# Substitutions in an antibody Fv designed against YqfC

The target was YqfC, a sporulation protein from Clostridia, or possibly one domain of it. The site spanned several strands and adjoining loops, where hydrophobic side chains lay beside charged residues and accessible backbone. All structures and outcomes described here were predicted by computation, and none was measured in an experiment.

Target sequence: MADGIKKRFSDALDLPGDIVLNLPRVTITGSIAVFIENHRGIVEYASDRVRINTGAGALIVKGEDLLIKSLVADEVTIEGQLKSIEFED

Starting Fv: VH: EVQLVESGAEVKKPGSSVKVSCKASGGTFKRYAYSWVRQAPGQGLEWMGRILPEFGNTRYAQKFQGRVTITADESTSTAYMELSSLRSEDTAVYYCARISLERSLSALDYWGQGTTVTVSS VL: QSALTQPASVSGSLGQSVTISCTGTSSDLGDYTPVSWYQQHPGKAPNLMIYDSNRPSGVSNRFSGSKSGNTASLTISGLQAEDEADYYCSSYDSDAKGVFGGGTKLTVL

The predicted pose of the binder on its target:
Amino acid sequence: MADGIKKRFSDALDLPGDIVLNLPRVTITGSIAVFIENHRGIVEYASDRVRINTGAGALIVKGEDLLIKSLVADEVTIEGQLKSIEFED
Amino acid sequence: EVQLVESGAEVKKPGSSVKVSCKASGGTFKRYAYSWVRQAPGQGLEWMGRILPEFGNTRYAQKFQGRVTITADESTSTAYMELSSLRSEDTAVYYCARISLERSLSALDYWGQGTTVTVSS
Amino acid sequence: QSALTQPASVSGSLGQSVTISCTGTSSDLGDYTPVSWYQQHPGKAPNLMIYDSNRPSGVSNRFSGSKSGNTASLTISGLQAEDEADYYCSSYDSDAKGVFGGGTKLTVL
Repeated sequence: MADGIKKRFSDALDLPGDIVLNLPRVTITGSIAVFIENHRGIVEYASDRVRINTGAGALIVKGEDLLIKSLVADEVTIEGQLKSIEFED
Repeated sequence: EVQLVESGAEVKKPGSSVKVSCKASGGTFKRYAYSWVRQAPGQGLEWMGRILPEFGNTRYAQKFQGRVTITADESTSTAYMELSSLRSEDTAVYYCARISLERSLSALDYWGQGTTVTVSS
Repeated sequence: QSALTQPASVSGSLGQSVTISCTGTSSDLGDYTPVSWYQQHPGKAPNLMIYDSNRPSGVSNRFSGSKSGNTASLTISGLQAEDEADYYCSSYDSDAKGVFGGGTKLTVL
């Protein structure tokens, strides 16, 4: 059936085994917190911007009074006044 | 005033380890990240790794993965870099440098004076 | 080799302008990865000059940085004798590990 994904409209739905593991999962709680899973590390951390590398490119969290509240393994929680979240191509 | 003071010069034999300290003053230690950068004689700057002391989170350059350990002690405001299995090619000046987590400066904005480590047989 | 390529040397005359390039040679360095520039005089620790096209407090406005695609540039206008130094670019790879360019020796004629 995984091989049949190509047949189910998934003519290219054969996902390499590691593609799902490369994608970050981003959970936003209102405009006050963001939780990011499966990231590849923090590149920039400032009160108005946090830049996190992921398998899908860099994720930039912009806002005011941003603070990393937890950083464990490949998970990070950022709290503050969130303004935008952008992926860099 | 921000100041990073590194431990003194060291002479080491091949196969041993060295641990360089970097004592920070001027601000809250855990509010910053700290990087280690080395420079062999006549060579360029080489990034070794960094730590976010509040979380114990580290990143190491692949070249040093398995040989380098970076730690921090918040009670003494001191970051440490330990390099094991030393070879003559590890002879260099080892710098600690700070990343400001305040607005506009998140690159290496303050540097220690450098610690000369000589590995000789 | 470094993933960031710089010319080994550049030169310019007093009062003129020079530009030092820094080109990423790896897809891991992405177009939007922040680039910083450091000045190092002989026997001294490096100094931060530019971060992501911003100039830290205390750095002369003769120094400016820009980036286009995978190439960052440091421009020094109004060259002075004390600008003679080694200059390094730095950035982060896709795993959030730091990288330095090989360095550029600036000679002021």

Antibody residues are marked HC (heavy chain) or LC (light chain) and numbered sequentially along each chain; unmarked residues belong to the target. Each mutant was made from and compared with the incumbent, the best design so far, which was initially the starting Fv.

1. Glycine in place of each of HC Arg103, HC Ser106 and LC Tyr32 was predicted to destabilize the complex greatly. LC Tyr32 had packed against Glu88 and hydrogen-bonded through its backbone to Arg51, HC Ser106 had grazed Glu44, and HC Arg103 had lacked a consistent partner. The mutant could not be placed reliably, perhaps because three glycines loosened the loops.

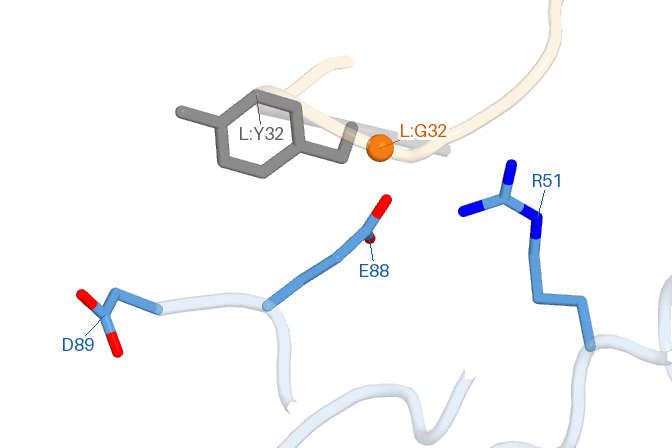
Glycine in place of LC Tyr32, overlaid on the earlier pose near Arg51, Glu88 and Asp89 (old side chain gray, new orange, target blue). Each close-up shows one of several predicted models, with close polar atoms joined by dashes; the text counts only contacts that most of the models share.

2. Tyrosine in place of HC Arg50, with aspartate in place of HC Ser100, had a strongly negative predicted effect. The arginine had hydrogen-bonded to the Ile42 backbone, whereas the serine had made no lasting contact. No dependable binding geometry emerged, and neither substitution could be singled out.

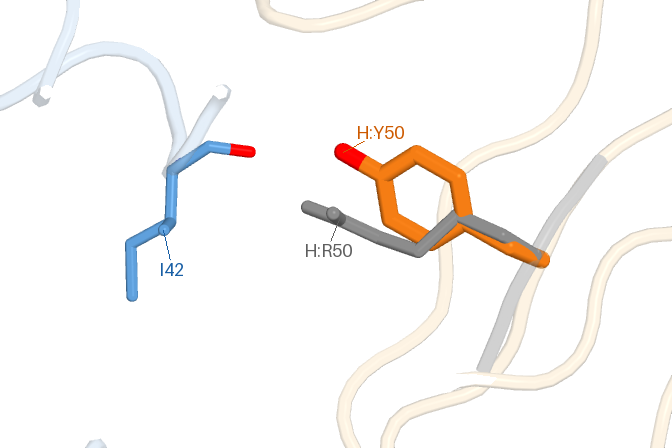
Tyrosine in place of HC Arg50, overlaid on the earlier pose beside Ile42.

3. With valine in place of HC Glu102 and glutamine in place of LC Ser94, predicted stability fell sharply. The glutamate had brushed Ala46, and the serine had hydrogen-bonded to Arg40. The longer glutamine may have disturbed that bond, but the mutant's contacts were uncertain.

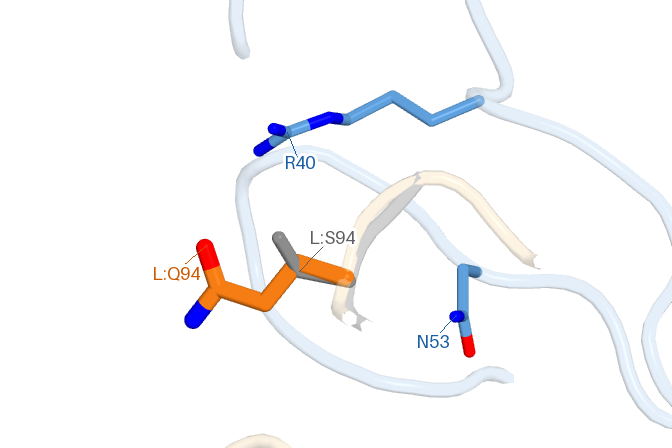
Glutamine in place of LC Ser94, overlaid on the earlier pose near Arg40 and Asn53.

4. Threonine in place of HC Ser106 was predicted to destabilize the complex. The serine had only grazed Glu44, yet one added methyl group left the Fv without a reliable placement. A branched side chain may have been ill suited to this part of the loop.

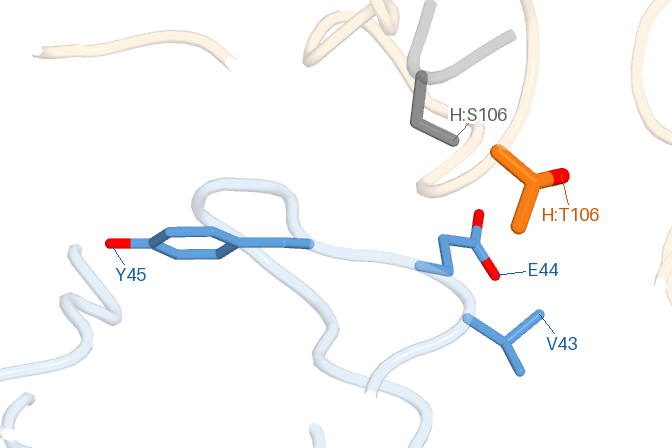
Threonine in place of HC Ser106, overlaid on the earlier pose near Val43, Glu44 and Tyr45.

5. For isoleucine in place of HC Phe55, aspartate in place of HC Arg59 and glutamate in place of LC Asp95, the predicted effect was strongly negative. The original residues had supplied, respectively, packing against Ile68, Ser70 and Leu71, a hydrogen bond to the Arg40 backbone, and a salt bridge with Arg40. All were put at risk together, and no convincing complex resulted.

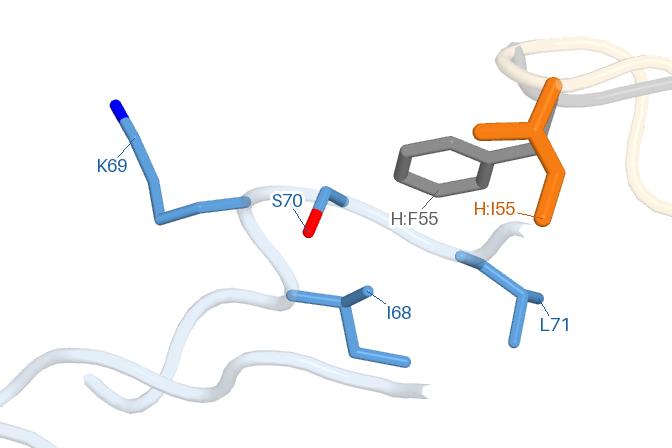
Isoleucine in place of HC Phe55, overlaid on the earlier pose near Ile68, Ser70 and Leu71.

6. Aspartate in place of HC Asn57 was predicted to stabilize the complex, and this mutant became the incumbent. Both side chains lay against Leu71. The substitution added a negative charge while preserving shape, but the contacts did not explain the gain.

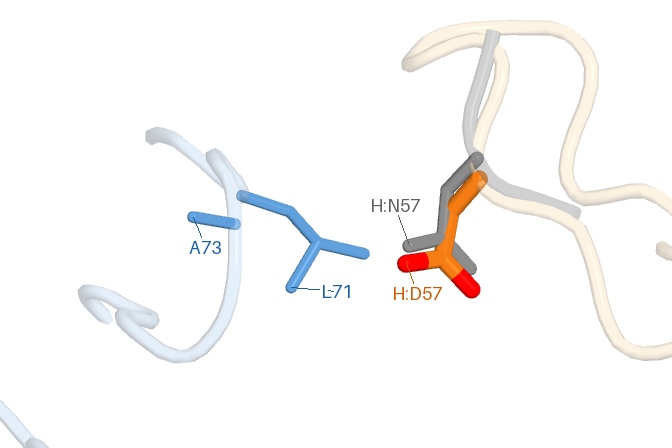
Aspartate in place of HC Asn57, with Leu71 and Ala73.

7. Threonine in place of HC Arg59 and alanine in place of LC Asp95 were together predicted to destabilize the complex severely. In the incumbent, the arginine lightly touched His39, Arg40 and Gly41, and the aspartate Arg40 and Asn53. The mutant's placement was doubtful; removing a negative charge near Arg40 may have contributed.

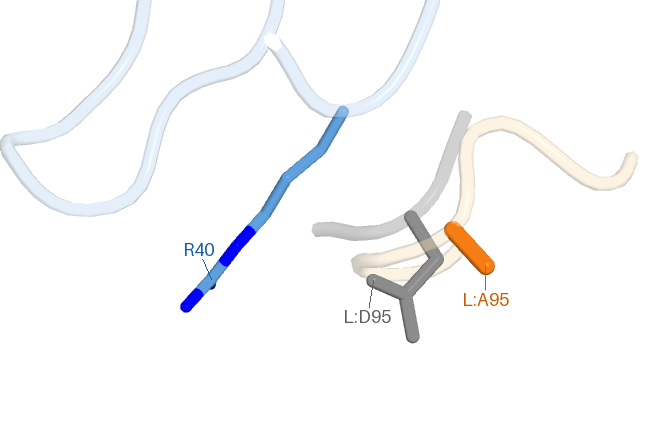
Alanine in place of LC Asp95, with Arg40.

8. Asparagine in place of both HC Phe55 and LC Ser94 had a large negative predicted effect. The phenylalanine had covered Ile68, Ser70 and Leu71, and the serine backbone had bonded to Asn53. A small polar amide would plausibly suit that largely hydrophobic patch poorly, although the substitutions were not separated and the new contacts were unresolved.

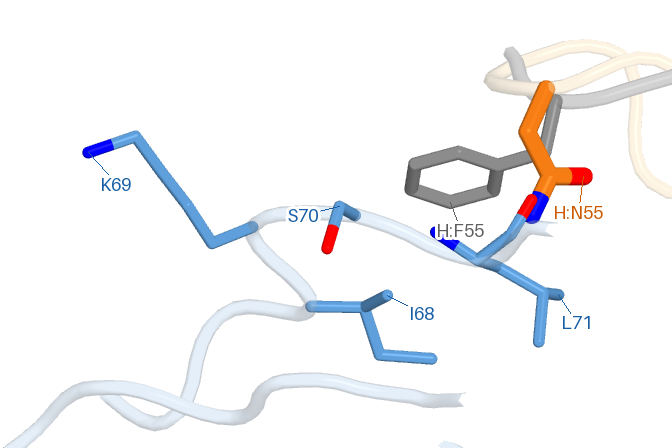
Asparagine in place of HC Phe55, overlaid on the earlier pose near Ile68, Ser70 and Leu71.

9. Isoleucine in place of both HC Asp57 and LC Tyr32 was predicted to destabilize the complex. HC Ile57 kept the Leu71 contact and also reached Val72, but LC Ile32 lost the backbone bond to Arg51 and the packing against Glu88. The extra hydrophobic contact apparently did not repay what was given up.

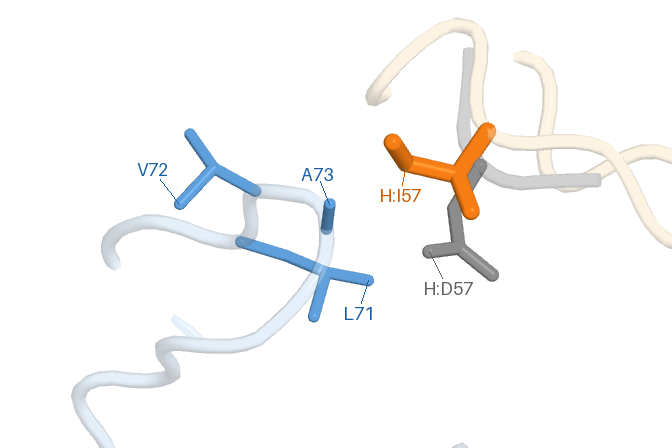
Isoleucine in place of HC Asp57, with Leu71, Val72 and Ala73.

10. Serine in place of HC Arg59 left predicted stability essentially unchanged, and the incumbent stayed. The arginine's glancing contacts with His39, Arg40 and Gly41 disappeared at little cost. This suggested that mutant 7 had suffered mainly from losing LC Asp95, though it carried threonine rather than serine here.

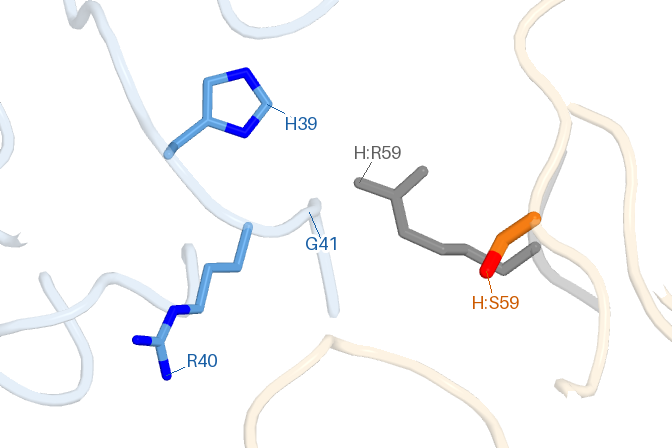
Serine in place of HC Arg59, with His39, Arg40 and Gly41.

11. With threonine in place of HC Ser104 and glycine in place of HC Ser106, the predicted effect was negative. The first serine had skimmed Glu44 and Ala46, and the second had rested against Glu44. No trustworthy arrangement replaced these contacts, a result consistent with mutants 1 and 4 in suggesting a preference for HC Ser106.

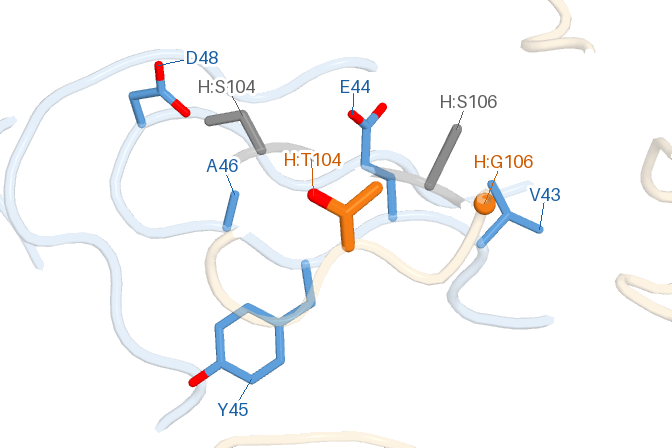
Threonine in place of HC Ser104 and glycine in place of HC Ser106, overlaid on the earlier pose near Glu44 and Ala46.

12. Glutamate in place of LC Asp93, valine in place of LC Ser94 and leucine in place of LC Ala96 were predicted to destabilize the complex greatly. The first two positions had bonded to Asn53 through their backbones, and the alanine had sat against Gly41. Three larger side chains may have crowded this close approach, though the mutant's geometry remained unsettled.

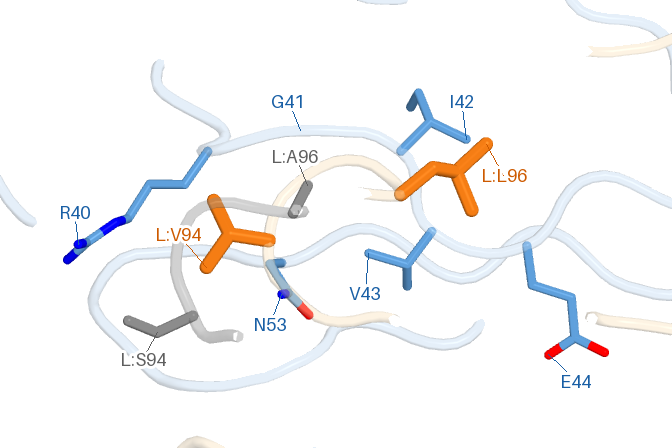
Leucine in place of LC Ala96 and valine in place of LC Ser94, overlaid on the earlier pose near Arg40, Gly41 and Asn53.

13. Leucine in place of HC Arg31, histidine in place of HC Arg50 and phenylalanine in place of LC Tyr32 had a strongly negative predicted effect. HC Arg31 had made marginal contact with Tyr45 and Leu67, as had HC Arg50 with Ile42, while the tyrosine had engaged Arg51 and Glu88. The mutant could not be positioned with confidence, and these contacts did not explain so large a loss.

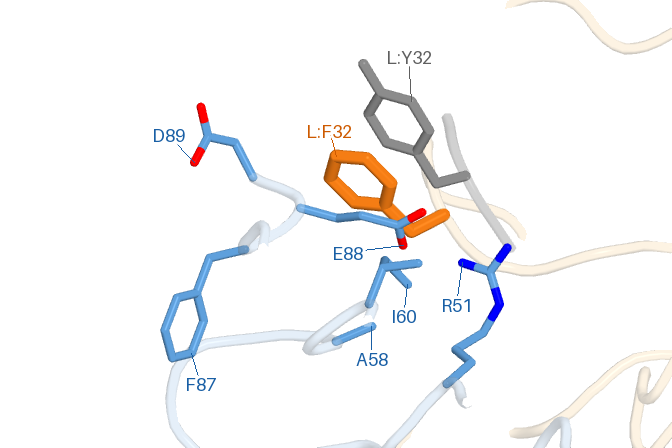
Phenylalanine in place of LC Tyr32, overlaid on the earlier pose near Arg51, Phe87 and Glu88.

14. For serine in place of LC Asp31 and glycine in place of LC Tyr32, the predicted effect was positive, and both were carried forward. Glycine kept the backbone bond to Arg51 but gave up packing against Glu88, which the new serine lightly touched. Removing an unpartnered aspartate near the target's acidic end may have eased repulsion. The same glycine had appeared in mutant 1, so that loss probably depended on its context.

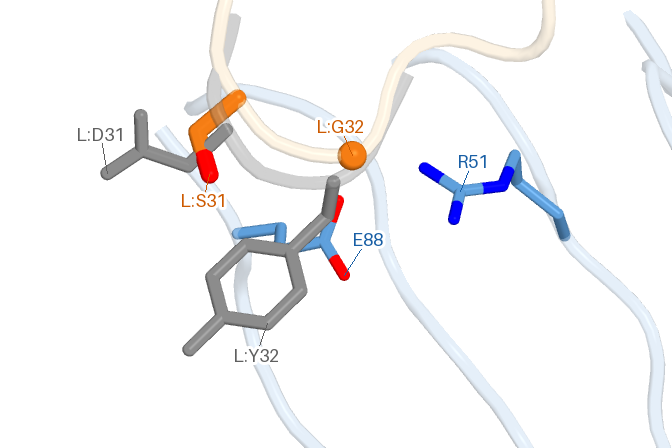
Glycine in place of LC Tyr32 and serine in place of LC Asp31, with Arg51 and Glu88.

15. Tryptophan in place of LC Tyr92, asparagine in place of LC Asp93 and alanine in place of LC Asp95 were predicted to destabilize the complex severely. The tyrosine had packed against Val43, the LC Asp93 backbone had bonded to Asn53, and LC Asp95 had brushed Arg40 and Asn53. With no credible new pose, the bulkier ring and the lost negative charges both remained possible causes.

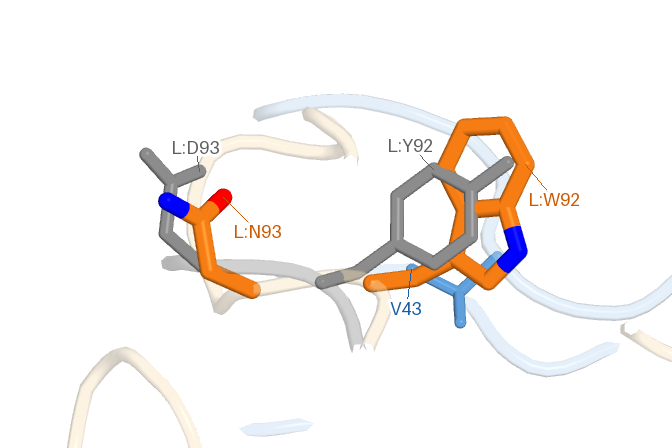
Tryptophan in place of LC Tyr92 and asparagine in place of LC Asp93, overlaid on the earlier pose beside Val43.

16. Arginine in place of LC Ser31 had a neutral predicted effect and was not retained. A faint contact with Glu88 gave way to packing against Asp89, and HC Arg59 regained its hydrogen bond to the Arg40 backbone. Despite the complementary charge, these additions brought no clear computed benefit.

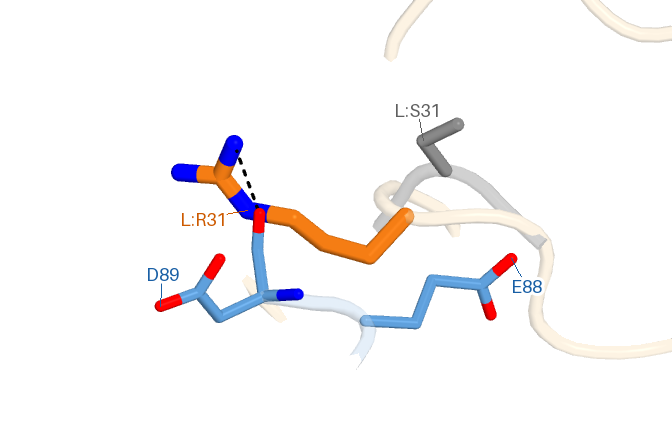
Arginine in place of LC Ser31, with Glu88 and Asp89.

17. Serine in place of HC Ile99, tyrosine in place of LC Gly30 and lysine in place of LC Ser94 were predicted to stabilize the complex, giving a new incumbent. Where glycine had made no steady contact, the tyrosine hydrogen-bonded to the Thr54 backbone and lay against Gly57 and Asp89. HC position 99 still lacked a partner, and LC position 94 still grazed Arg40 and Asn53. Elsewhere, Tyr45 gained packing from HC Phe55 and a backbone bond with HC Leu101, while Arg51 lost its contacts with LC Gly32 and LC Pro34. The new contacts plausibly outweighed those lost, but no substitution was tested alone.

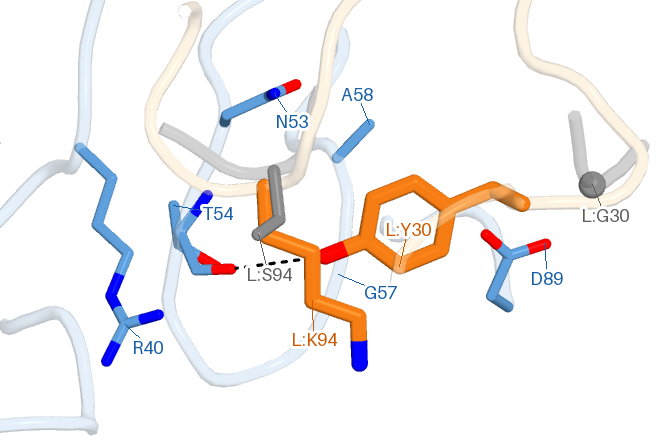
Tyrosine in place of LC Gly30 and lysine in place of LC Ser94, with Arg40, Asn53, Thr54, Gly57 and Asp89.

18. Valine in place of HC Leu105, with histidine in place of LC Gly32, had a positive predicted effect, and both were kept. Valine preserved the leucine's packing and backbone pairing with Val43. Histidine packed against Glu88 and formed a backbone-to-backbone hydrogen bond with Asp89, residues that glycine had scarcely reached. This closer fit may have helped, although a contribution from valine could not be excluded.

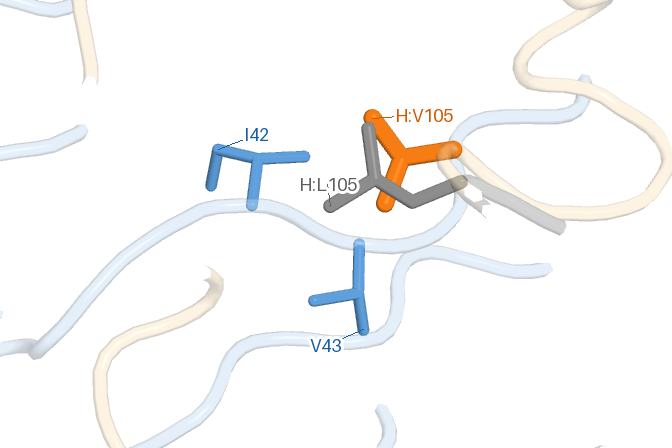
Valine in place of HC Leu105, with Ile42 and Val43.

Mutant 18 was the best design overall, with a confidently modelled interface and a large predicted improvement over the starting Fv. It carried HC Asp57, HC Ser99, HC Val105, LC Tyr30, LC Ser31, LC His32 and LC Lys94.

Final Fv: VH: EVQLVESGAEVKKPGSSVKVSCKASGGTFKRYAYSWVRQAPGQGLEWMGRILPEFGDTRYAQKFQGRVTITADESTSTAYMELSSLRSEDTAVYYCARSSLERSVSALDYWGQGTTVTVSS VL: QSALTQPASVSGSLGQSVTISCTGTSSDLYSHTPVSWYQQHPGKAPNLMIYDSNRPSGVSNRFSGSKSGNTASLTISGLQAEDEADYYCSSYDKDAKGVFGGGTKLTVL

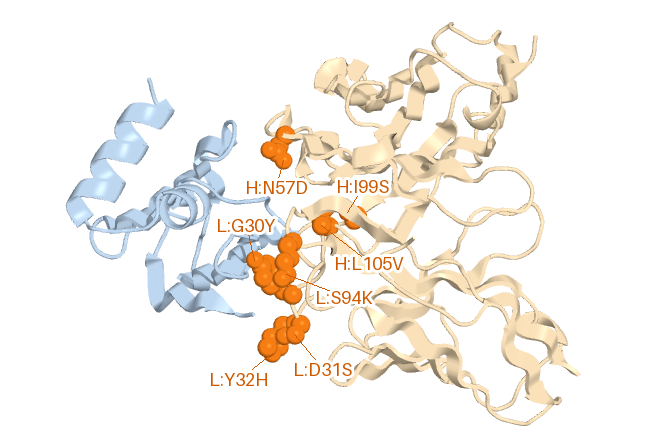
The final complex, with the target pale blue, the Fv pale orange and side chains that differ from the start as orange spheres.

The predictions favored a binder that combined backbone pairing with side-chain packing. HC Leu101, HC Glu102 and HC Val105 hydrogen-bonded along the target strand at Tyr45 and Val43, while LC Ser31 and LC His32 paired with the Asp89 backbone. Aromatic rings supplied much of the packing: HC Phe55 against Tyr45, Ile68 and Leu71, LC Tyr92 against Val43, LC Tyr30 against Asn53, Gly57 and Asp89, and LC His32 against Glu88. Aspartate was preferred to asparagine at HC position 57, beside Leu71. The favored design also kept the acidic LC Asp95 in a salt bridge with Arg40, the small LC Ala96 against Gly41, and backbone bonds from LC positions 93 and 94 to Asn53.

The predictions argued against replacing HC Ser106, even with threonine. They also disfavored removing the HC Phe55 ring, replacing HC Arg50, neutralizing LC Asp95 or enlarging LC Ala96, although that evidence came only from combined substitutions. Arginine offered no clear predicted advantage over serine at HC position 59 or LC position 31.